# Side-chain changes in a minibinder against an archaeal VapC9 protein

The target is an archaeal VapC9 PIN-like domain-containing protein, or possibly one domain of it: MAKVLVDTCGWIAIIEAGLNIDHSMADIVGDFEPVLLQKVLKELERIQSNSTTPLLLELLVSRSEIIDGPEEANHPDDQLVIVASTEKWPVLTVDRLLKQRLIEMNCAYIEVMGGQNLRLVTL

The starting design is an 88-residue minibinder: SRTLNLIKRSVGTTVEIAKKLKKGIKVSKSLIRKGQSLVREMKREIRRLKREVERKSGKARREAQRLIRQLKQVINFANFYLARALAQ

Folding the sequences together gives this model.
Amino acid sequence: MAKVLVDTCGWIAIIEAGLNIDHSMADIVGDFEPVLLQKVLKELERIQSNSTTPLLLELLVSRSEIIDGPEEANHPDDQLVIVASTEKWPVLTVDRLLKQRLIEMNCAYIEVMGGQNLRLVTL
Amino acid sequence: SRTLNLIKRSVGTTVEIAKKLKKGIKVSKSLIRKGQSLVREMKREIRRLKREVERKSGKARREAQRLIRQLKQVINFANFYLARALAQ
């Protein structure tokens, strides 16, 4: 079972696109388990508190493995890069700067293409 | 609103099923039936909202489209956990 680190903007992009995450991920990584860093979860909780749409974060949480990121990094993006490079897990993200950092570290990422599809980018 | 209440109820039931599966607790037949009923209700709500999309414009149309997308996401999660509960 493949593991995919979920960035804050990655989940928001999935929700805004209305994608079927199970079908979209199947062609890329097959069966998978989303992984949430605690700092990413906290960030998503803050964003959801300002939303009229209830509890979609609860669905992600119920499906995800939740882990602590490395203590030496305070920013969620820094933690994502460290964990992705250590574990060799791709990161679901649409953040241009984070994608650039991941490629520089020879880490894969998964992005939302044209609001309708996911794409695995490696190398 | 009626759609948001349905989403809340459906998310709650889906999370209950997911938590039991994660803990290895058997999901009761009544809980499975409740989840299946909510999926049917959400599919009906999507059809209702699609008719609103045809009739409305501007902000009201965009809101209906957003709710349809959210219902589809909740249905996807519910079907995922219901399938696992039935295979248990």
């Amino acid at each position: 079972m493949a593991k995919v680190l979920v960035d804050t903007c990655g989940w928001i992009a999935i929700i805004e696109a209305g994608l079927n995450i199970d079908h979209s991920m199947a062609d890329i990584v097959g069966d998978f388990e989303p992984v949430l860093l605690q700092k990413v979860l906290k960030e998503l909780e803050r964003i959801q508190s300002n939303s009229t749409t209830p509890l979609l974060l609860e669905l992600l949480v119920s499906r995800s493995e939740i882990i602590d990121g490395p203590e030496e990094a305070n920013h969620p993006d820094d933690q994502l890069v460290i964990v992705a490079s250590t574990e060799k897990w791709p990161v679901l993200t649409v953040d241009r700067l984070l994608k650039q950092r991941l490629i520089e570290m020879n880490c894969a990422y998964i992005e939302v293409m044209g609001g309708q599809n996911l794409r695995l980018v490696t190398l | 609103s009626r759609t948001l209440n349905l989403i809340k109820r459906s998310v709650g039931t889906t999370v209950e099923i997911a938590k039991k599966l994660k803990k290895g607790i058997k999901v009761s037949k009544s809980l499975i039936r409740k989840g299946q009923s909510l999926v049917r209700e959400m599919k009906r709500e999507i059809r209702r909202l699609k008719r609103e999309v045809e009739r409305k414009s501007g902000k009201a149309r965009r809101e209906a489209q957003r709710l349809i997308r959210q219902l589809k996401q909740v249905i996807n999660f519910a079907n995922f956990y219901l399938a696992r509960a039935l295979a248990q």

All structures and binding effects described here are computed, not measured.

The binder rests on the target through helices 1 and 3. On helix 1, V11 and T14 lie against target L59, and V15 against target E58. Along helix 3, R66 and Q70 meet target T53, R69 reaches target E16 and G18, Q73 meets target I15 and L19, and V74 touches target L56. Further along, binder N76 hydrogen-bonds to target N20 and D22, F77 sits among target W11, L59 and R63, and F80 and Y81 also lean on target R63.

Each round makes one mutation in the best binder so far, called the parent.

Round 1. Owing to F to L at position 77, the complex is predicted to weaken greatly. The parent's ring on helix 3 touches target W11, L59 and R63, whereas the leucine variant cannot be placed reliably. Losing the broad aromatic face may matter, but there are no new contacts to check this against.

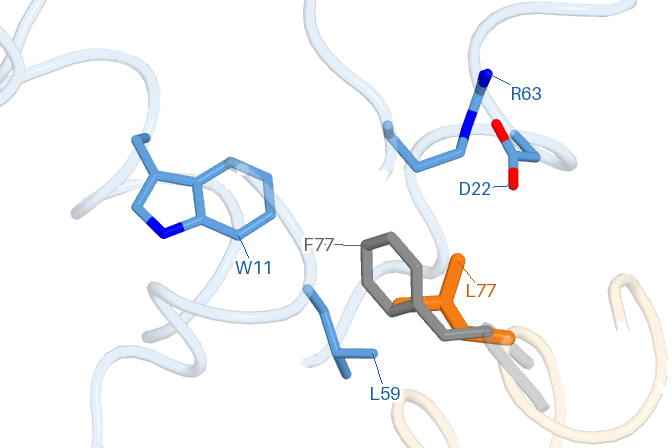
F to L at position 77, with the old side chain gray, the new one orange, and target W11, D22, L59 and R63 blue. These views use one predicted model apiece and draw its polar contacts as dashes; the text follows the consensus of the predictions, so the two can differ.

Round 2. When F to I at position 77 is introduced, predicted binding is about the same. Isoleucine keeps target L59 and trades target W11 and R63 for N20, while binder Y81 stops leaning on target R63. An aromatic ring is apparently not essential, though the contacts do not explain why isoleucine and leucine differ so much. The parent keeps F77.

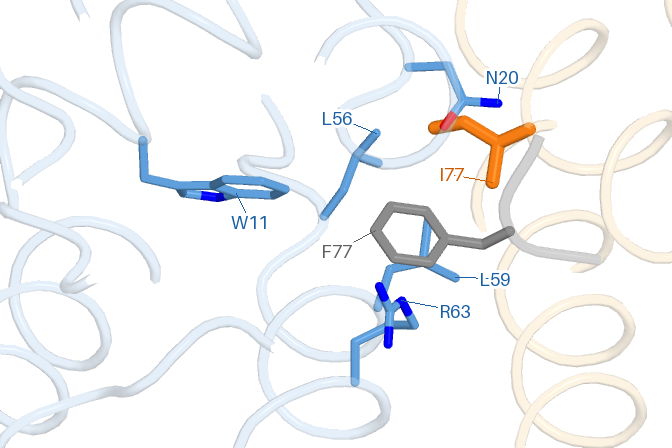
F to I at position 77, beside target W11, N20, L56, L59 and R63.

Round 3. Versus the parent, Q to L at position 70 is predicted to bind better. This helix 3 side chain moves from target T53 to P54 and L56, a nonpolar pair that probably suits leucine better than an amide. Elsewhere, binder L4 reaches target P54, and binder K22 and Q73 gain hydrogen bonds to the backbone of target S62 and I14, respectively, although Y81 no longer rests against target R63. L70 is carried forward.

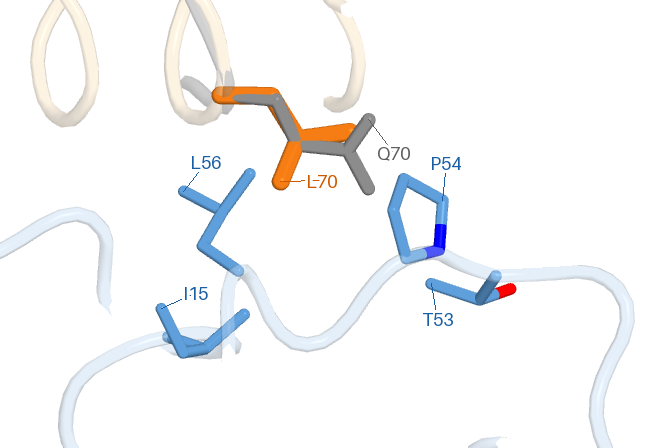
Q to L at position 70, beside target I15, T53, P54 and L56.

Round 4. Owing to L to H at position 70, the modelled complex weakens sharply. Histidine touches target T53 and P54 but gives up target L56, and binder K22 loses its bond to target S62. Both polar residues seen at position 70 miss target L56, which suggests that covering it with a nonpolar group matters.

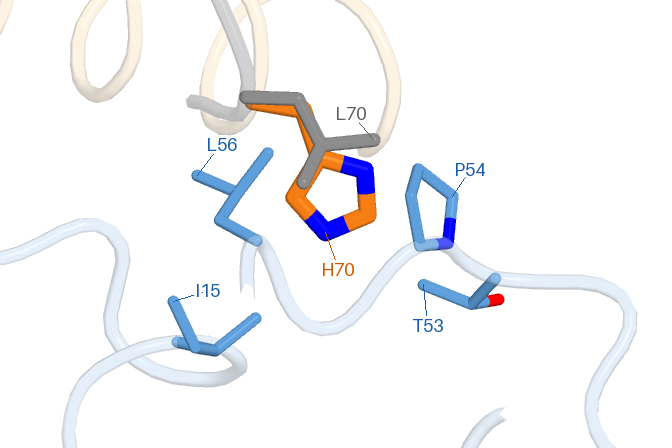
L to H at position 70, beside target I15, T53, P54 and L56.

Round 5. When F to Y at position 77 is introduced, the complex is predicted to be weaker. Tyrosine keeps target L59, touches target N20 and hydrogen-bonds to the backbone of target I21, but leaves target W11 and R63. Binder K22 and R69 also lose their bonds to the target backbone. The new hydrogen bond seems not to repay these losses.

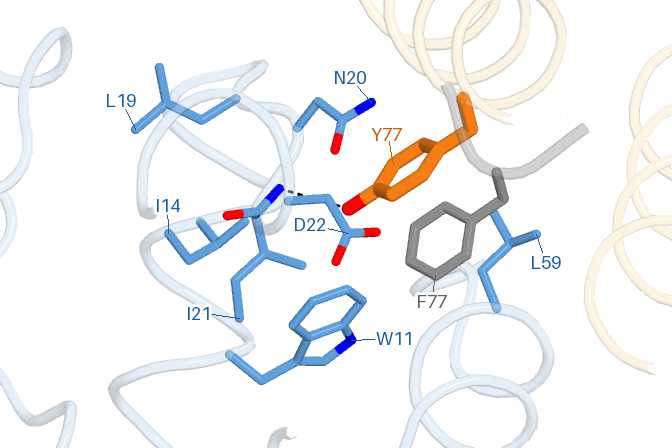
F to Y at position 77, among target W11, I14, L19, N20, I21, D22 and L59.

Round 6. Versus the parent, A to E at position 18 is expected to bind far worse. This helix 1 alanine only grazes target S62, and glutamate merely brushes target S62 and R63, with no salt bridge. Binder F77 gains target N20 and Y81 bonds to target D22, but R69 loses target E16 and G18, and F80 loses target R63. The longer, charged side chain may shift how the binder sits.

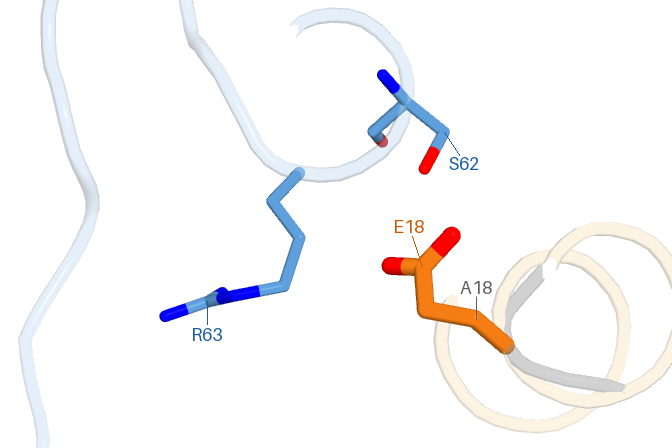
A to E at position 18, near target S62 and R63, with the old binder laid onto the new pose.

Round 7. Owing to F to G at position 77, the computed complex weakens. Glycine has no side chain, and nothing steady replaces the contacts with target W11, L59 and R63. Lost packing is a plausible cost, but size alone cannot explain this position, since leucine causes a larger drop from its own parent.

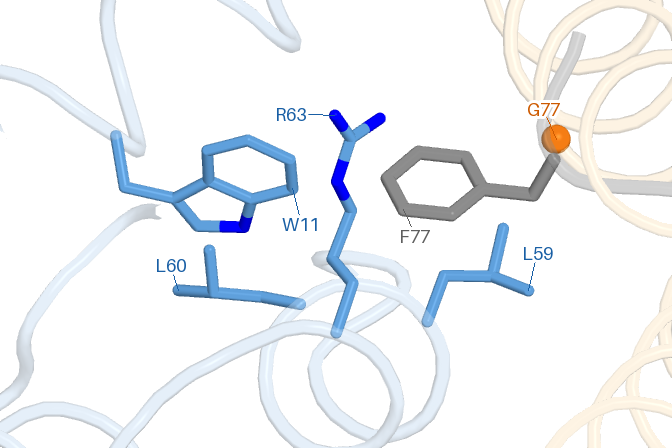
F to G at position 77, beside target W11, L59, L60 and R63.

Round 8. When I to M at position 7 is introduced, the predicted complex is much weaker. This helix 1 residue skims target L56 as isoleucine and target L55 as methionine. Binder R66 gains a hydrogen bond to target T52, but L4 leaves target P54, and R69 and Q73 lose bonds to target E16 and I14. With so little direct contact, the effect may come through the binder's own helix packing.

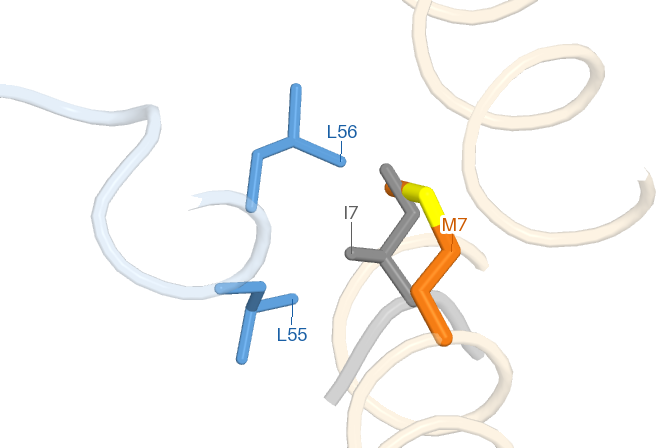
I to M at position 7, near target L55 and L56.

Round 9. Versus the parent, N to I at position 76 is predicted to bind far worse. Both side chains lie against target N20. Binder Q73 trades packing against target I15 for target L19, and R69 loses its bond to target E16. Isoleucine probably suits this polar patch poorly because its side chain cannot form hydrogen bonds.

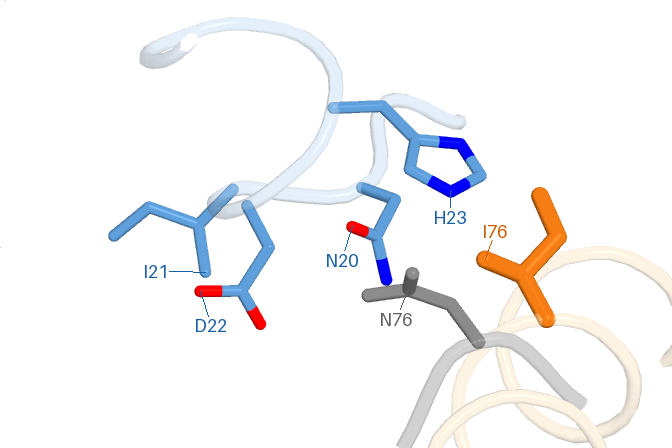
N to I at position 76, beside target N20, I21, D22 and H23.

Round 10. Owing to F to W at position 80, the complex is expected to weaken. Either ring, late in helix 3, rests on target D22 and R63. Binder F77 gains target I21 and Y81 settles against target R63, while K22 loses its bond to target S62. The larger ring finds no new partner of its own and may nudge its neighbours.

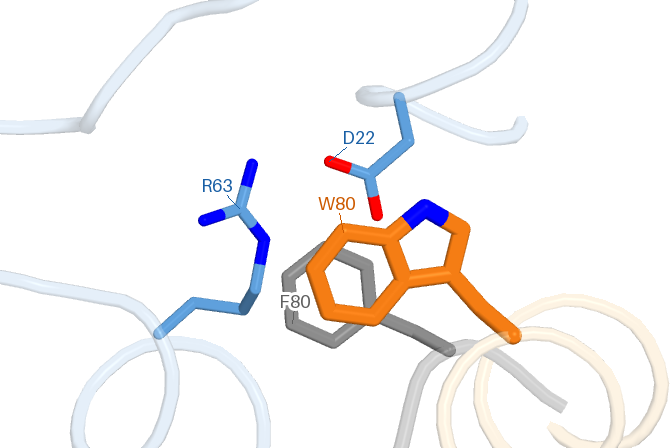
F to W at position 80, beside target D22 and R63.

Round 11. When Q to I at position 73 is introduced, the modelled complex is tighter. Glutamine, on helix 3, hydrogen-bonds to the backbone of target I14 and L19 and touches target I15 and L56. Isoleucine gives up both bonds, keeps both nonpolar contacts and adds target G18. Burying an amide means stripping away its water, so a well-fitting hydrocarbon may be the better bargain here. I73 joins L70 in the parent.

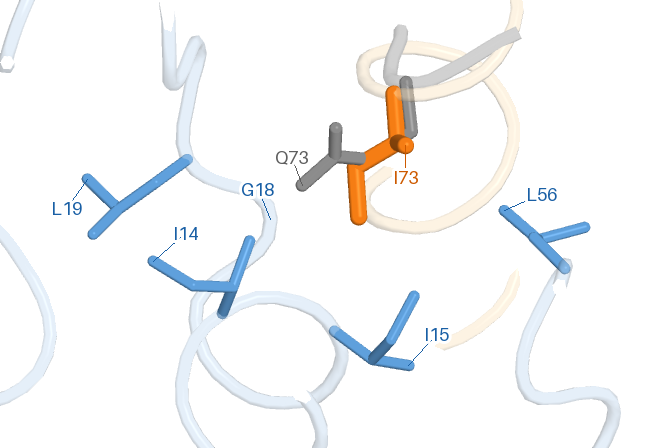
Q to I at position 73, among target I14, I15, G18, L19 and L56.

Round 12. Versus the parent, I to L at position 73 is computed to bind far worse. Leucine touches the same target residues, I15, G18 and L56, and binder Y81 even gains packing against target R63. The contacts do not explain the drop. Isoleucine branches closer to the backbone, and that shape may fit better.

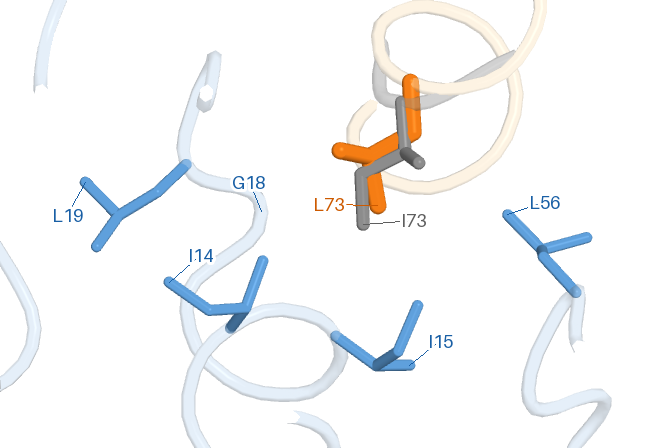
I to L at position 73, among target I14, I15, G18, L19 and L56.

Round 13. Owing to N to K at position 76, the predicted complex weakens greatly. Lysine lies against target N20, as asparagine does, and forms no salt bridge with nearby target D22. Binder V15 gains target L59, but R69 loses target E16 and G18, and F77 loses target W11. The long, charged chain may unsettle helix 3 without gaining a partner.

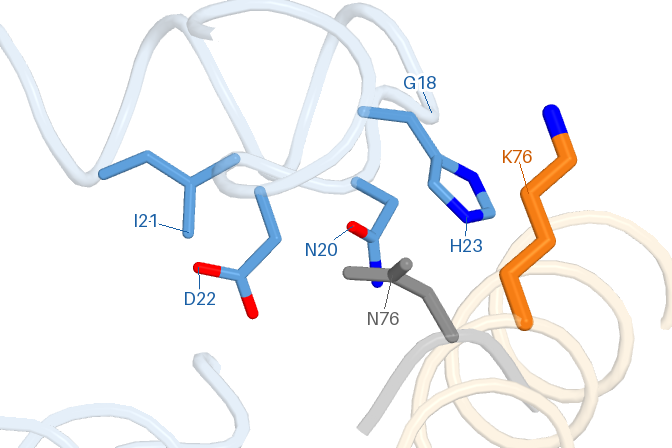
N to K at position 76, beside target G18, N20, I21, D22 and H23.

Round 14. When V to L at position 74 is introduced, the complex is predicted to be much weaker. Valine, on helix 3, touches both target L56 and L59, while leucine keeps only the latter. Both side chains are nonpolar, so the likely problem is size or shape.

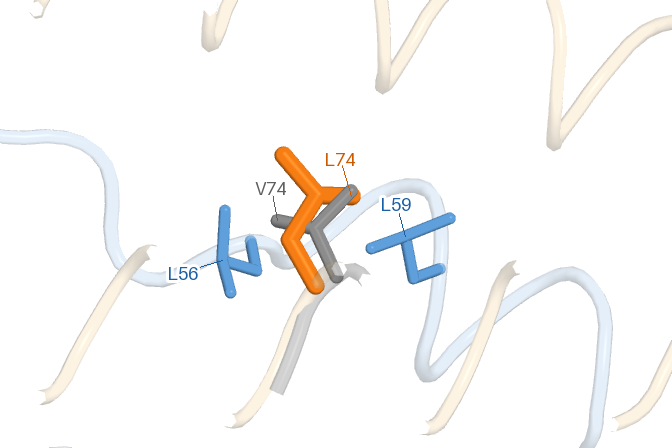
V to L at position 74, beside target L56 and L59.

Round 15. Versus the parent, N to H at position 76 is predicted to bind better. In this parent, asparagine only rests against target N20. Histidine lies against target N20 and D22 and hydrogen-bonds to both. Its compact polar ring seems to combine surface contact and bonding geometry in a way that isoleucine and lysine do not. H76 is carried forward.

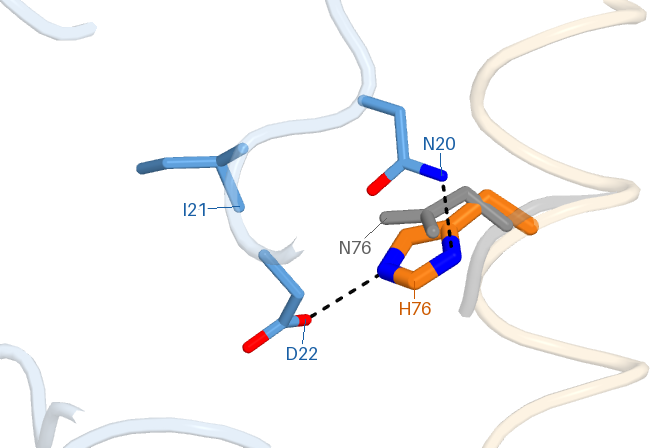
N to H at position 76, beside target N20, I21 and D22.

Round 16. Owing to V to K at position 74, the modelled complex weakens severely. The parent's valine sits against target L56, and the lysine variant has no reliable placement. A charge is probably costly on this nonpolar surface, and lysine, like leucine, may also be too large.

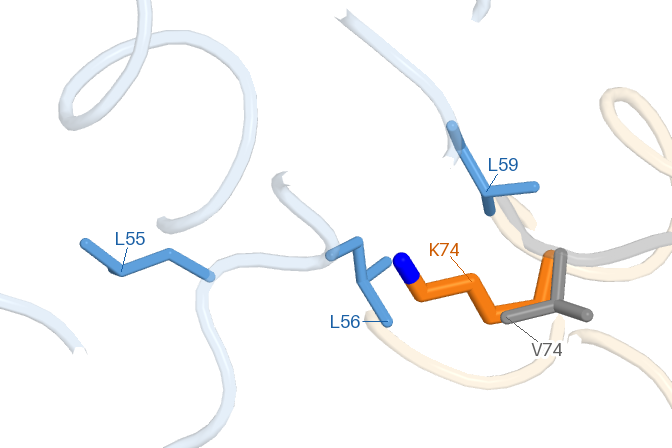
V to K at position 74, near target L55, L56 and L59, with the variant laid onto the earlier design's pose.

The best design combines Q to L at position 70, Q to I at position 73 and N to H at position 76, and is predicted to bind far better than the start, with a confidently modelled interface: SRTLNLIKRSVGTTVEIAKKLKKGIKVSKSLIRKGQSLVREMKREIRRLKREVERKSGKARREAQRLIRLLKIVIHFANFYLARALAQ

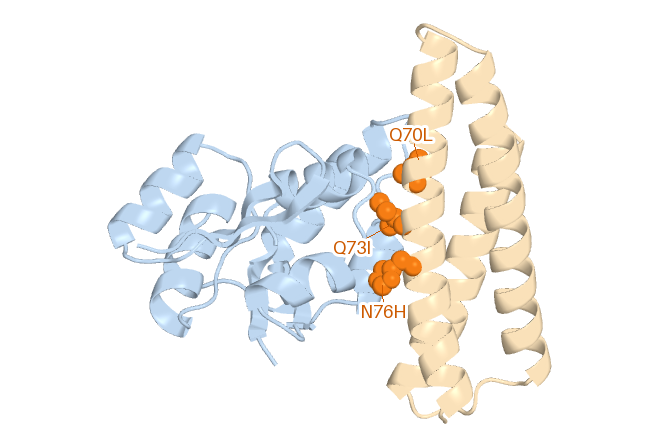
The final complex, with the target pale blue, the binder pale orange, and side chains that differ from the start as orange spheres.

The predictions favor a binder whose helix 3 lays closely fitted nonpolar side chains around target L56: leucine at 70, isoleucine at 73 and valine at 74. Beside them, position 76 does best with histidine, a compact polar ring that bonds to target N20 and D22. Phenylalanine suits position 77, against target W11, L59 and R63, with isoleucine about equal in the starting design, and it also suits position 80. Helix 1 supports this core through L4, V11, T14 and V15, while binder K22, R69 and Y81 hydrogen-bond to the target backbone.

The predictions disfavor polar residues at binder position 70, the charged residues tried at 18, 74 and 76, isoleucine at 76, glycine at 77, and larger rings at 77 or 80. Shape appears to matter as much as chemical class: leucine at 73, 74 or 77 and methionine at 7 all look conservative, yet each sharply lowers predicted binding.